Designing a minibinder for a nuclear transport factor 2 family protein

The target is a nuclear transport factor 2 family protein from Actinomycetes, and the sequence used may be just one domain of it. The binding site is mostly helical, with contributions from loops and a strand, and mixes acidic, polar and hydrophobic side chains.

Target sequence: MFRMTQYPAPADVAVRFIKAWGSQDMDAVAGLLAEDVTFESPRMKVHGAESTLATLGEFSQVVTGIDVLAVLGDDRQAMIMYDMATGPFGTLRVVDHLIVENGKIKADSIVFDTYELRKAQEG

Starting binder, 82 residues: LKVSAEEVKRMNLDELRILEFRVRRRLKRKAKAAGKPYDAIGVVFQEGDDGKDWAFLVSPKGDWRKVPLEEAIRAVIEQLKQ

Predicted starting complex, target first:
């Protein structure tokens, strides 16, 4: 198809996104987000590129390592599973479901066990 | 960024997150342009289960400590002036 070679596959976008985020390269992350991106986690829901960048950038500050375990996708979406090492919360296993249009992330929905985060908020 | 210290002290958590991100992004870009490592203090805001918000302060080396919200706000204000 004529336009396929201009945009990376959604699975490739997912890997670029998680690696850029894990290294706190927020300019690279910004380049992968649609202006109207939606982000959803078990704890919050955010709309728009700047709000999403602020949210992702904030949490990346406690991330000490990323280990991608699997990535799968088709021509419109990807699922990426990774271990995210953190200082205060230990290692969290996370899955992102990404909707990708024209090489940009339109939606990012993540799933992980919130126990360590909830434990920290209890004091 | 044309934000006074008094305006920052009145911000809610969502506003603080955006401001902190803008300040940190500016400082990272400045350090990269100068060929220097980024060494500013990171701020990770947290909602408290008792309704009192707080934060982690994160050193450039990755060490962290819990601080009251007021101390986190002062850290953002200090870095805003840079």
């Amino acid at each position: 198809m004529f336009r396929m070679t201009q945009y990376p596959a959604p699975a490739d976008v997912a890997v670029r996104f998680i690696k850029a985020w894990g290294s706190q390269d927020m300019d690279a992350v910004a380049g992968l987000l649609a202006e109207d991106v939606t982000f959803e986690s078990p704890r919050m829901k955010v709309h728009g590129a700047e709000s999403t960048l602020a949210t992702l950038g904030e949490f990346s500050q406690v991330v000490t390592g990323i280990d991608v375990l699997a990535v799968l996708g088709d021509d419109r979406q990807a699922m990426i599973m990774y271990d995210m090492a953190t200082g205060p919360f230990g290692t969290l296993r996370v899955v992102d479901h990404l909707i990708v249009e024209n090489g940009k992330i339109k939606a990012d929905s993540i799933v992980f066990d919130t126990y360590e985060l909830r434990k920290a908020q209890e004091g | 960024l044309k934000v006074s210290a008094e305006e920052v002290k009145r911000m809610n958590l969502d506003e603080l997150r955006i401001l902190e991100f803008r300040v940190r992004r500016r400082l990272k870009r400045k350090a990269k342009a100068a060929g220097k490592p980024y060494d500013a203090i990171g701020v990770v805001f947290q909602e408290g289960d008792d309704g009192k918000d707080w934060a982690f302060l994160v050193s450039p080396k990755g060490d962290w400590r819990k601080v009251p919200l007021e101390e986190a706000i002062r850290a953002v204000i200090e870095q805003l002036k840079q």

All structures and binding effects described here are computed, not measured. The binder meets the target through its second helix, its strands and a loop. Each candidate carries mutations in the binder and is compared with the parent sequence, the best design up to that point.

What does E20R do in the binder's second helix, where Glu20 only grazes the target's Gln61? Predicted binding is essentially unchanged, and the parent sequence stays. Arg20 hydrogen-bonds to Gln61, but the binder's Arg24 loses its own bond to that residue, so one donor may simply replace another.

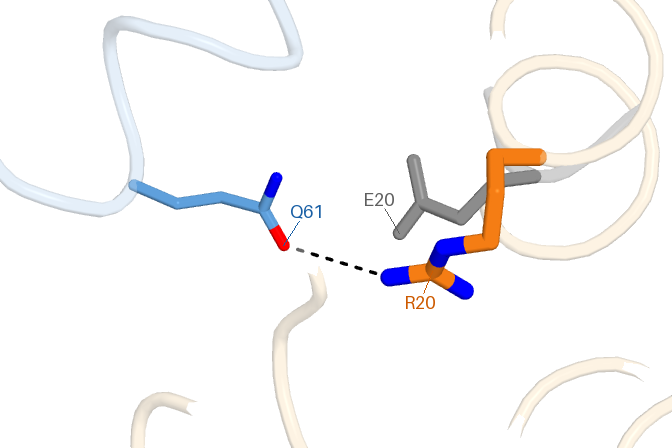
E20R beside the target's Gln61, with the old side chain gray, the new one orange and target residues blue. Here and below, any dashes link polar atoms that lie close in one sampled model; the text follows the consensus of the predictions, so the two can differ.

How does E20D/E47D/K66I fare, given that Glu20 brushes the target's Gln61, the backbone of loop residue Glu47 bonds to its Gln121, and Lys66 in the third strand skims its Ala120 and Gly123? The candidate is less likely to bind, by the model, and is dropped. Both aspartates keep the earlier contacts, and Ile66 still skims Ala120. These small differences do not explain the decline.

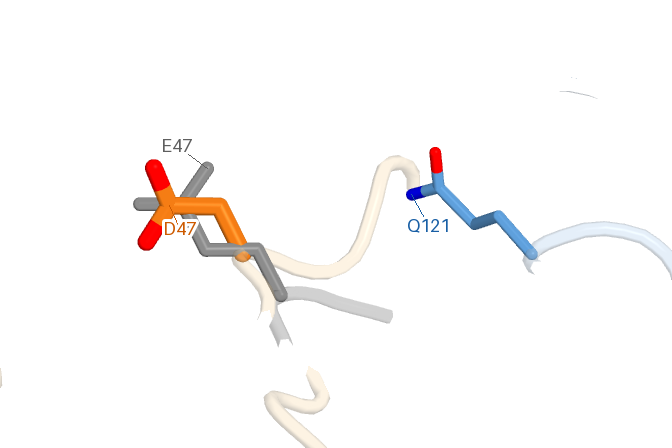
E47D with the target's Gln121.

What about F45H in the first strand, where Phe45 lies against the target's Glu58 and bonds to it through the backbone? The mutation is predicted to be harmless but no real gain, so it is not kept. His45 preserves both contacts and adds a hydrogen bond to Glu58. A polar ring can apparently stand in for a nonpolar one here.

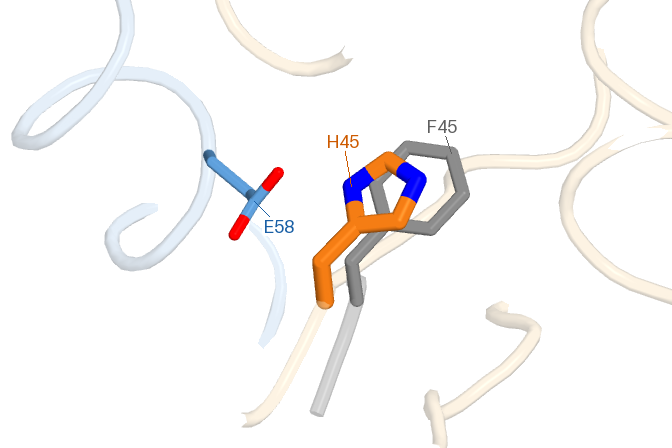
F45H next to the target's Glu58.

In the third strand, Trp64 rests on the target's Gly87 and Pro88, so what follows from W64Y? Predicted binding is improved, and this becomes the parent sequence. Tyr64 keeps the packing and adds a hydrogen bond to the backbone of Gly87. Tyrosine probably suits this loop because it offers both a flat face for the proline and a hydroxyl for the exposed backbone.

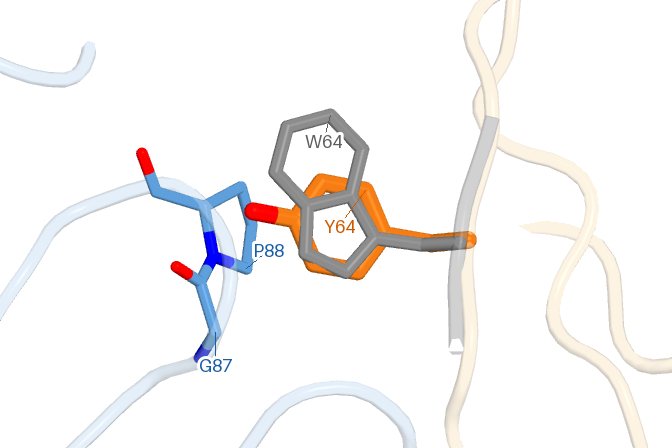
W64Y with the target's Gly87 and Pro88.

What happens with I18Y/K28T in the second helix, where Ile18 lightly touches the target's Glu50, Ser51 and Ala54, and Lys28 its Gln24? The pair is computed to be strongly unfavorable and is discarded. Tyr18 packs against Glu50 and hydrogen-bonds to it, but the binder's Arg22 loses its salt bridge to that glutamate, and Thr28 makes no stable contact. The bulky tyrosine may displace a more valuable partner, though the two mutations cannot be separated.

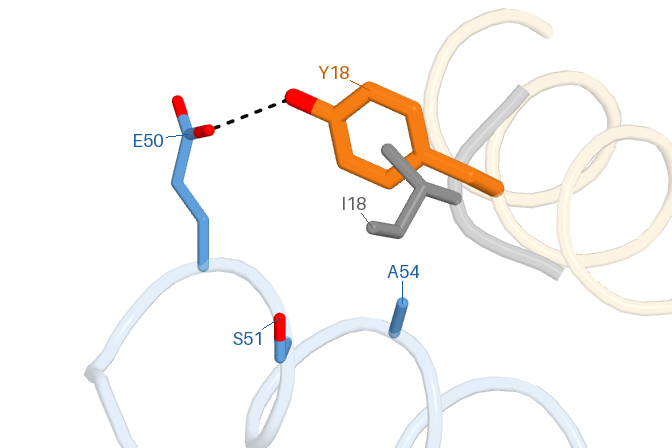
I18Y among the target's Glu50, Ser51 and Ala54.

The binder's Arg22 and Arg25 form salt bridges with the target's Glu50 and Asp27, respectively, and its Glu47 backbone bonds to Gln121. What is the effect of R22Y/R25V/E47Q? Predicted binding is sharply reduced, and the parent sequence stands. The model cannot place this binder reliably, so no new contacts can be read. Removing two positive charges that face acidic residues is a plausible cause.

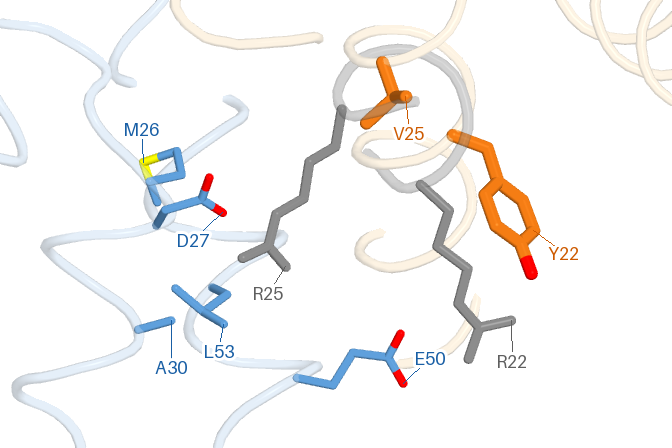
R22Y/R25V overlaid on the parent's pose, near the target's Met26, Asp27, Ala30, Glu50 and Leu53.

How does Q46M/Q79N compare, when Gln46 in the first strand just reaches the target's Phe89 and Gln79 in the third helix has no lasting contact? This candidate is more likely to bind, by the model, and both mutations are carried forward. Met46 packs against Phe89, while Asn79 stays off the interface. A flexible hydrophobic chain meeting an aromatic ring is the likelier explanation, although neither mutation is tested alone.

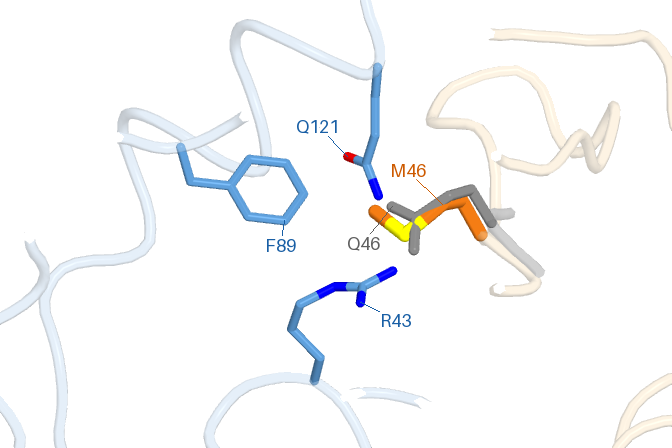
Q46M with the target's Arg43, Phe89 and Gln121.

What comes of R22Y/K28V/Y64H, which replaces the binder residues that pair with the target's Glu50, hydrogen-bond to its Gln24 and cover its Gly87 and Pro88, respectively? The combination is predicted to be very harmful and is set aside. No dependable bound arrangement emerges. This also happened with the earlier candidate containing R22Y, which casts suspicion on the loss of Arg22, but three interacting residues change at once.

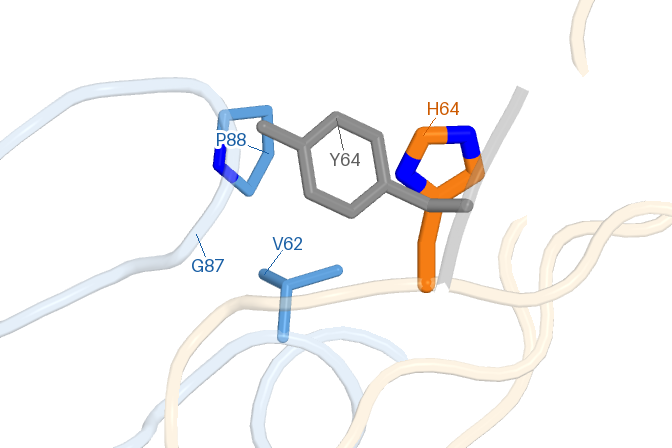
Y64H superimposed on the parent's pose, with the target's Val62, Gly87 and Pro88.

What does F45R do at the strand position whose backbone bonds to the target's Glu58? Predicted binding is greatly reduced, so Phe45 remains. Arg45 keeps the backbone bond and even gains a salt bridge to Glu58, so the contacts do not account for the loss. Since histidine is tolerated, the position may prefer a ring. Another positive charge may also be unwelcome where the binder's Arg17 already pairs with Glu58.

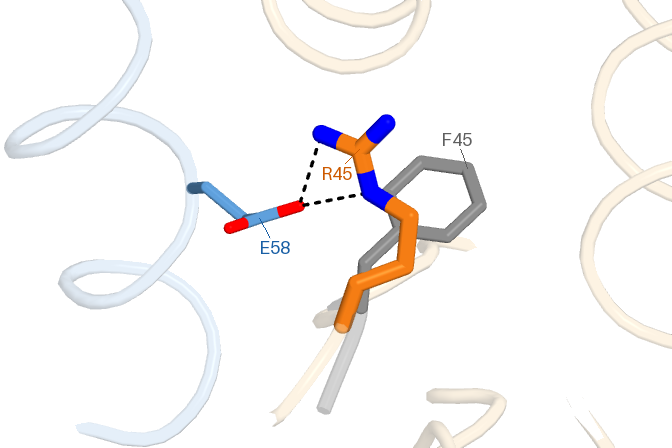
F45R beside the target's Glu58.

In the second helix, Phe21 sits against the target's Met26, Leu53, Ala54 and Gly57 and Ala33 has no stable partner, while the Glu47 backbone bonds to the target's Gln121. How does F21A/A33K/E47F perform? It is far less likely to bind, by the model, and is not adopted. Its position on the target is too uncertain to assign contacts. Alanine would leave a hydrophobic patch largely uncovered, a likely contributor, though the other mutations may share the blame.

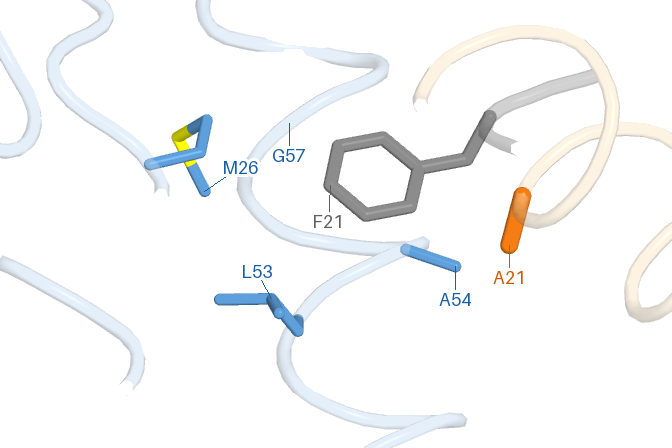
F21A laid over the parent's pose, with the target's Met26, Leu53, Ala54 and Gly57.

What about I18V/I41P/G48S, where Ile18 leans on the target's Glu50 and the loop residues Ile41 and Gly48 make no consistent contact? The set is computed to be favorable, and all three enter the parent sequence. Val18 still meets Glu50, and Pro41 has no target partner. Ser48 hydrogen-bonds to the backbone of the target's Gln121, while the binder's Glu47 gives up its bond there. The new bond may help, as may stiffer loops from gaining a proline and losing a glycine, but no single mutation can be credited.

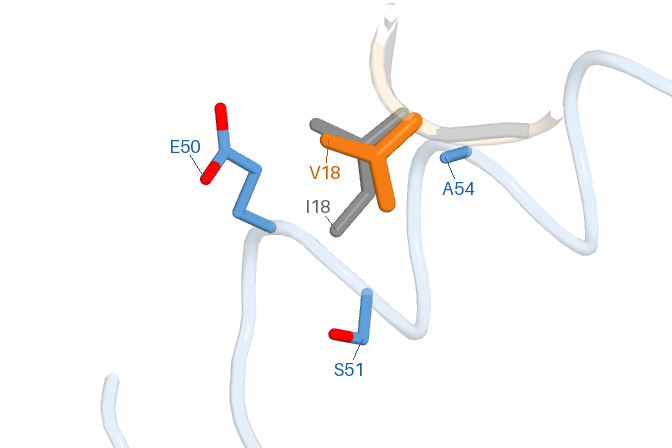
I18V near the target's Glu50, Ser51 and Ala54.

What results from F21L/R25F, with Phe21 covering the target's patch around Met26 and Leu53, and Arg25 paired with its Asp27? Predicted binding drops steeply, and the parent sequence is retained. Leu21 reaches only Leu53 and Ala54. Phe25 picks up Met26, but Asp27 loses its salt bridges to both binder positions 25 and 29, and the binder's Ser48 and Asp49 lose their bonds to the target's Gln121. The added hydrophobic contact seems a poor trade for all this.

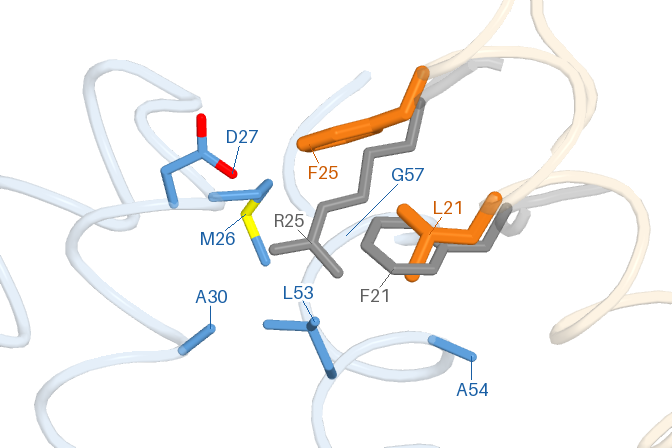
F21L/R25F with the target's Met26, Asp27, Ala30, Leu53, Ala54 and Gly57.

How does F21K/R29M turn out, changing that same phenylalanine and a second helix arginine paired with the target's Asp27? The model rates it much less likely to bind, and it is dropped. Lys21 touches Leu53 and Ala54 but misses Met26 and Gly57, Met29 finds no steady partner, and the binder's Arg24 loses its bonds to the target's Gly57 and Gln61. A slender, charged side chain is probably a poor cover for a nonpolar patch.

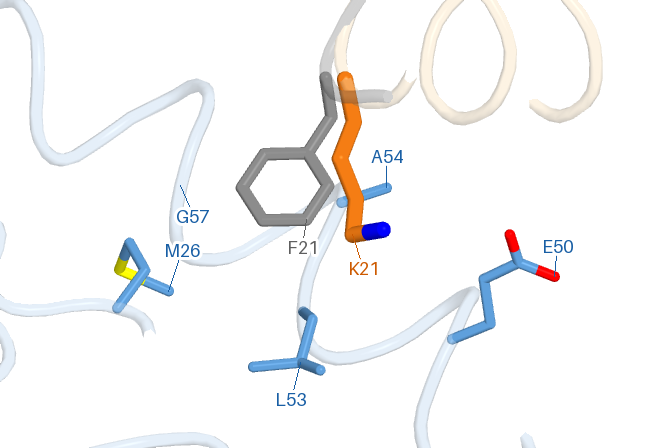
F21K with the target's Met26, Glu50, Leu53, Ala54 and Gly57.

What does R29L do on its own, given Arg29's salt bridge to the target's Asp27? Predicted binding is about the same, and the parent sequence keeps Arg29. Leu29 makes no lasting contact, so this bridge looks dispensable, perhaps because the binder's Arg25 also serves Asp27. That points toward F21K as the main problem in the previous candidate, though leucine and methionine need not behave alike.

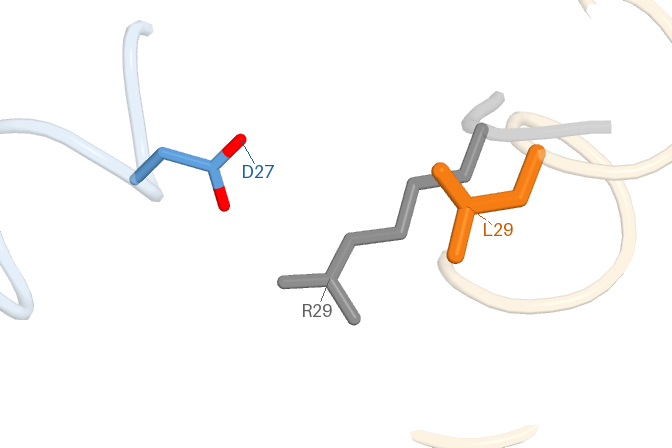
R29L and the target's Asp27.

What is the effect of F21Y/F45L/Y64H, at binder positions that respectively cover the target's Met26 patch, bond to its Glu58 and rest on its Gly87 and Pro88? The trio is predicted to be harmful and is not carried forward. Tyr21 keeps Met26, Leu53 and Ala54 but not Gly57, and Leu45 keeps the backbone bond. His64 still packs but lacks the hydrogen bond to Gly87. Losing that bond, or the ring at position 45, could contribute. The decline is milder than with the other candidates altering Phe21, perhaps because an aromatic ring remains there.

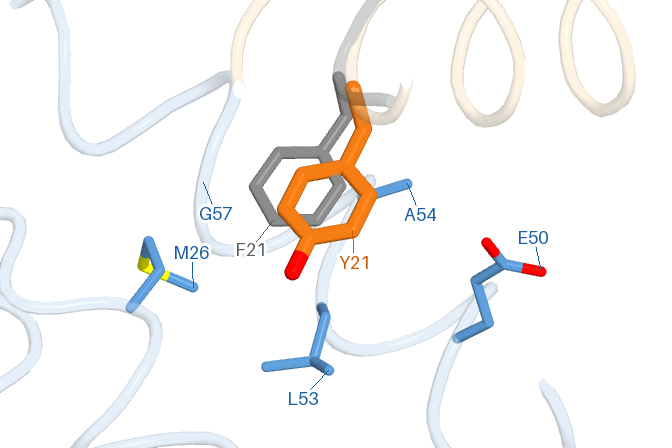
F21Y with the target's Met26, Glu50, Leu53, Ala54 and Gly57.

What happens with E47P in the binder's loop, where Glu47 now only brushes the target's Gln121? The mutation is computed to be roughly neutral, and the parent sequence stays. Pro47 makes the same faint contact, and the binder's Met46 gains packing against Gln121. The glutamate side chain appears to contribute little.

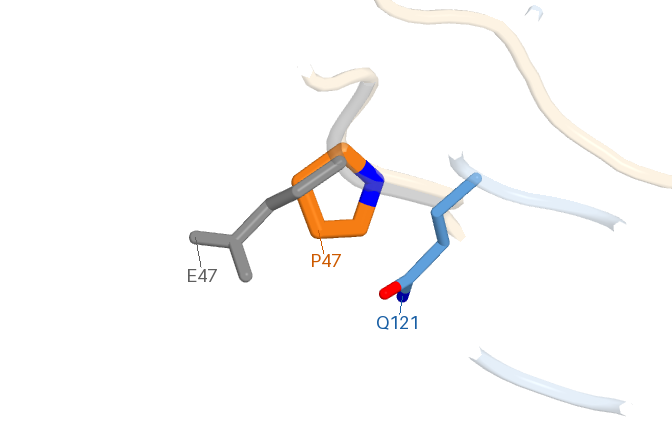
E47P beside the target's Gln121.

The best design overall carries I18V/I41P/Q46M/G48S/W64Y/Q79N. It is far more likely to bind than the starting design, by the model, and its interface is predicted with confidence.

Final sequence: LKVSAEEVKRMNLDELRVLEFRVRRRLKRKAKAAGKPYDAPGVVFMESDDGKDWAFLVSPKGDYRKVPLEEAIRAVIENLKQ

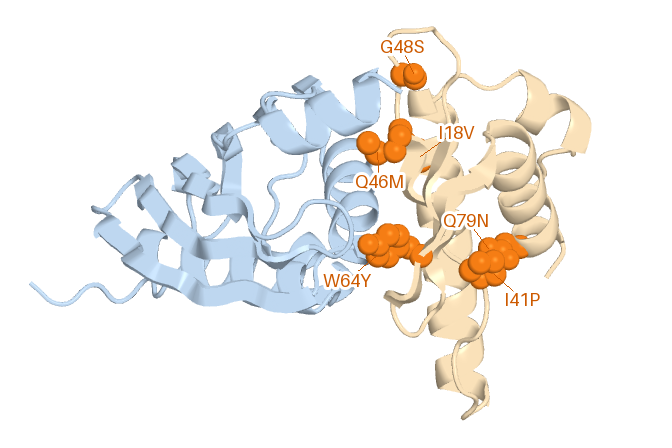
The final complex, with the target pale blue, the binder pale orange and the side chains that differ from the start as orange spheres.

The predictions favor a binder whose helix lays phenylalanine at position 21 over the target's Met26, Leu53, Ala54 and Gly57. Around it, binder arginines at 17, 22 and 25 meet the target's Glu58, Glu50 and Asp27, while Arg24 and Lys28 hydrogen-bond to its Gln61 and Gln24. A modest hydrophobic residue at 18 seems to leave room for the Glu50 pairing. Much of this rests on combined mutations or on contacts alone.

Along the binder's strands, the model favors backbone bonds from positions 43 and 45 to the target's Gln61 and Glu58, with a ring at 45. The target's loop from Gly87 to Phe89 suits the binder's Met46, Phe56 and Tyr64, with the tyrosine supported by a single-mutation comparison. The binder's Ser48 and Asp49 hold the backbone of the target's Gln121, and binder positions 20, 29 and 47 tolerate the single substitutions tried. The predictions argue against shrinking or charging position 21, removing the arginines at 22 and 25, placing arginine at 45, and assuming that an extra hydrogen bond or salt bridge must be a gain.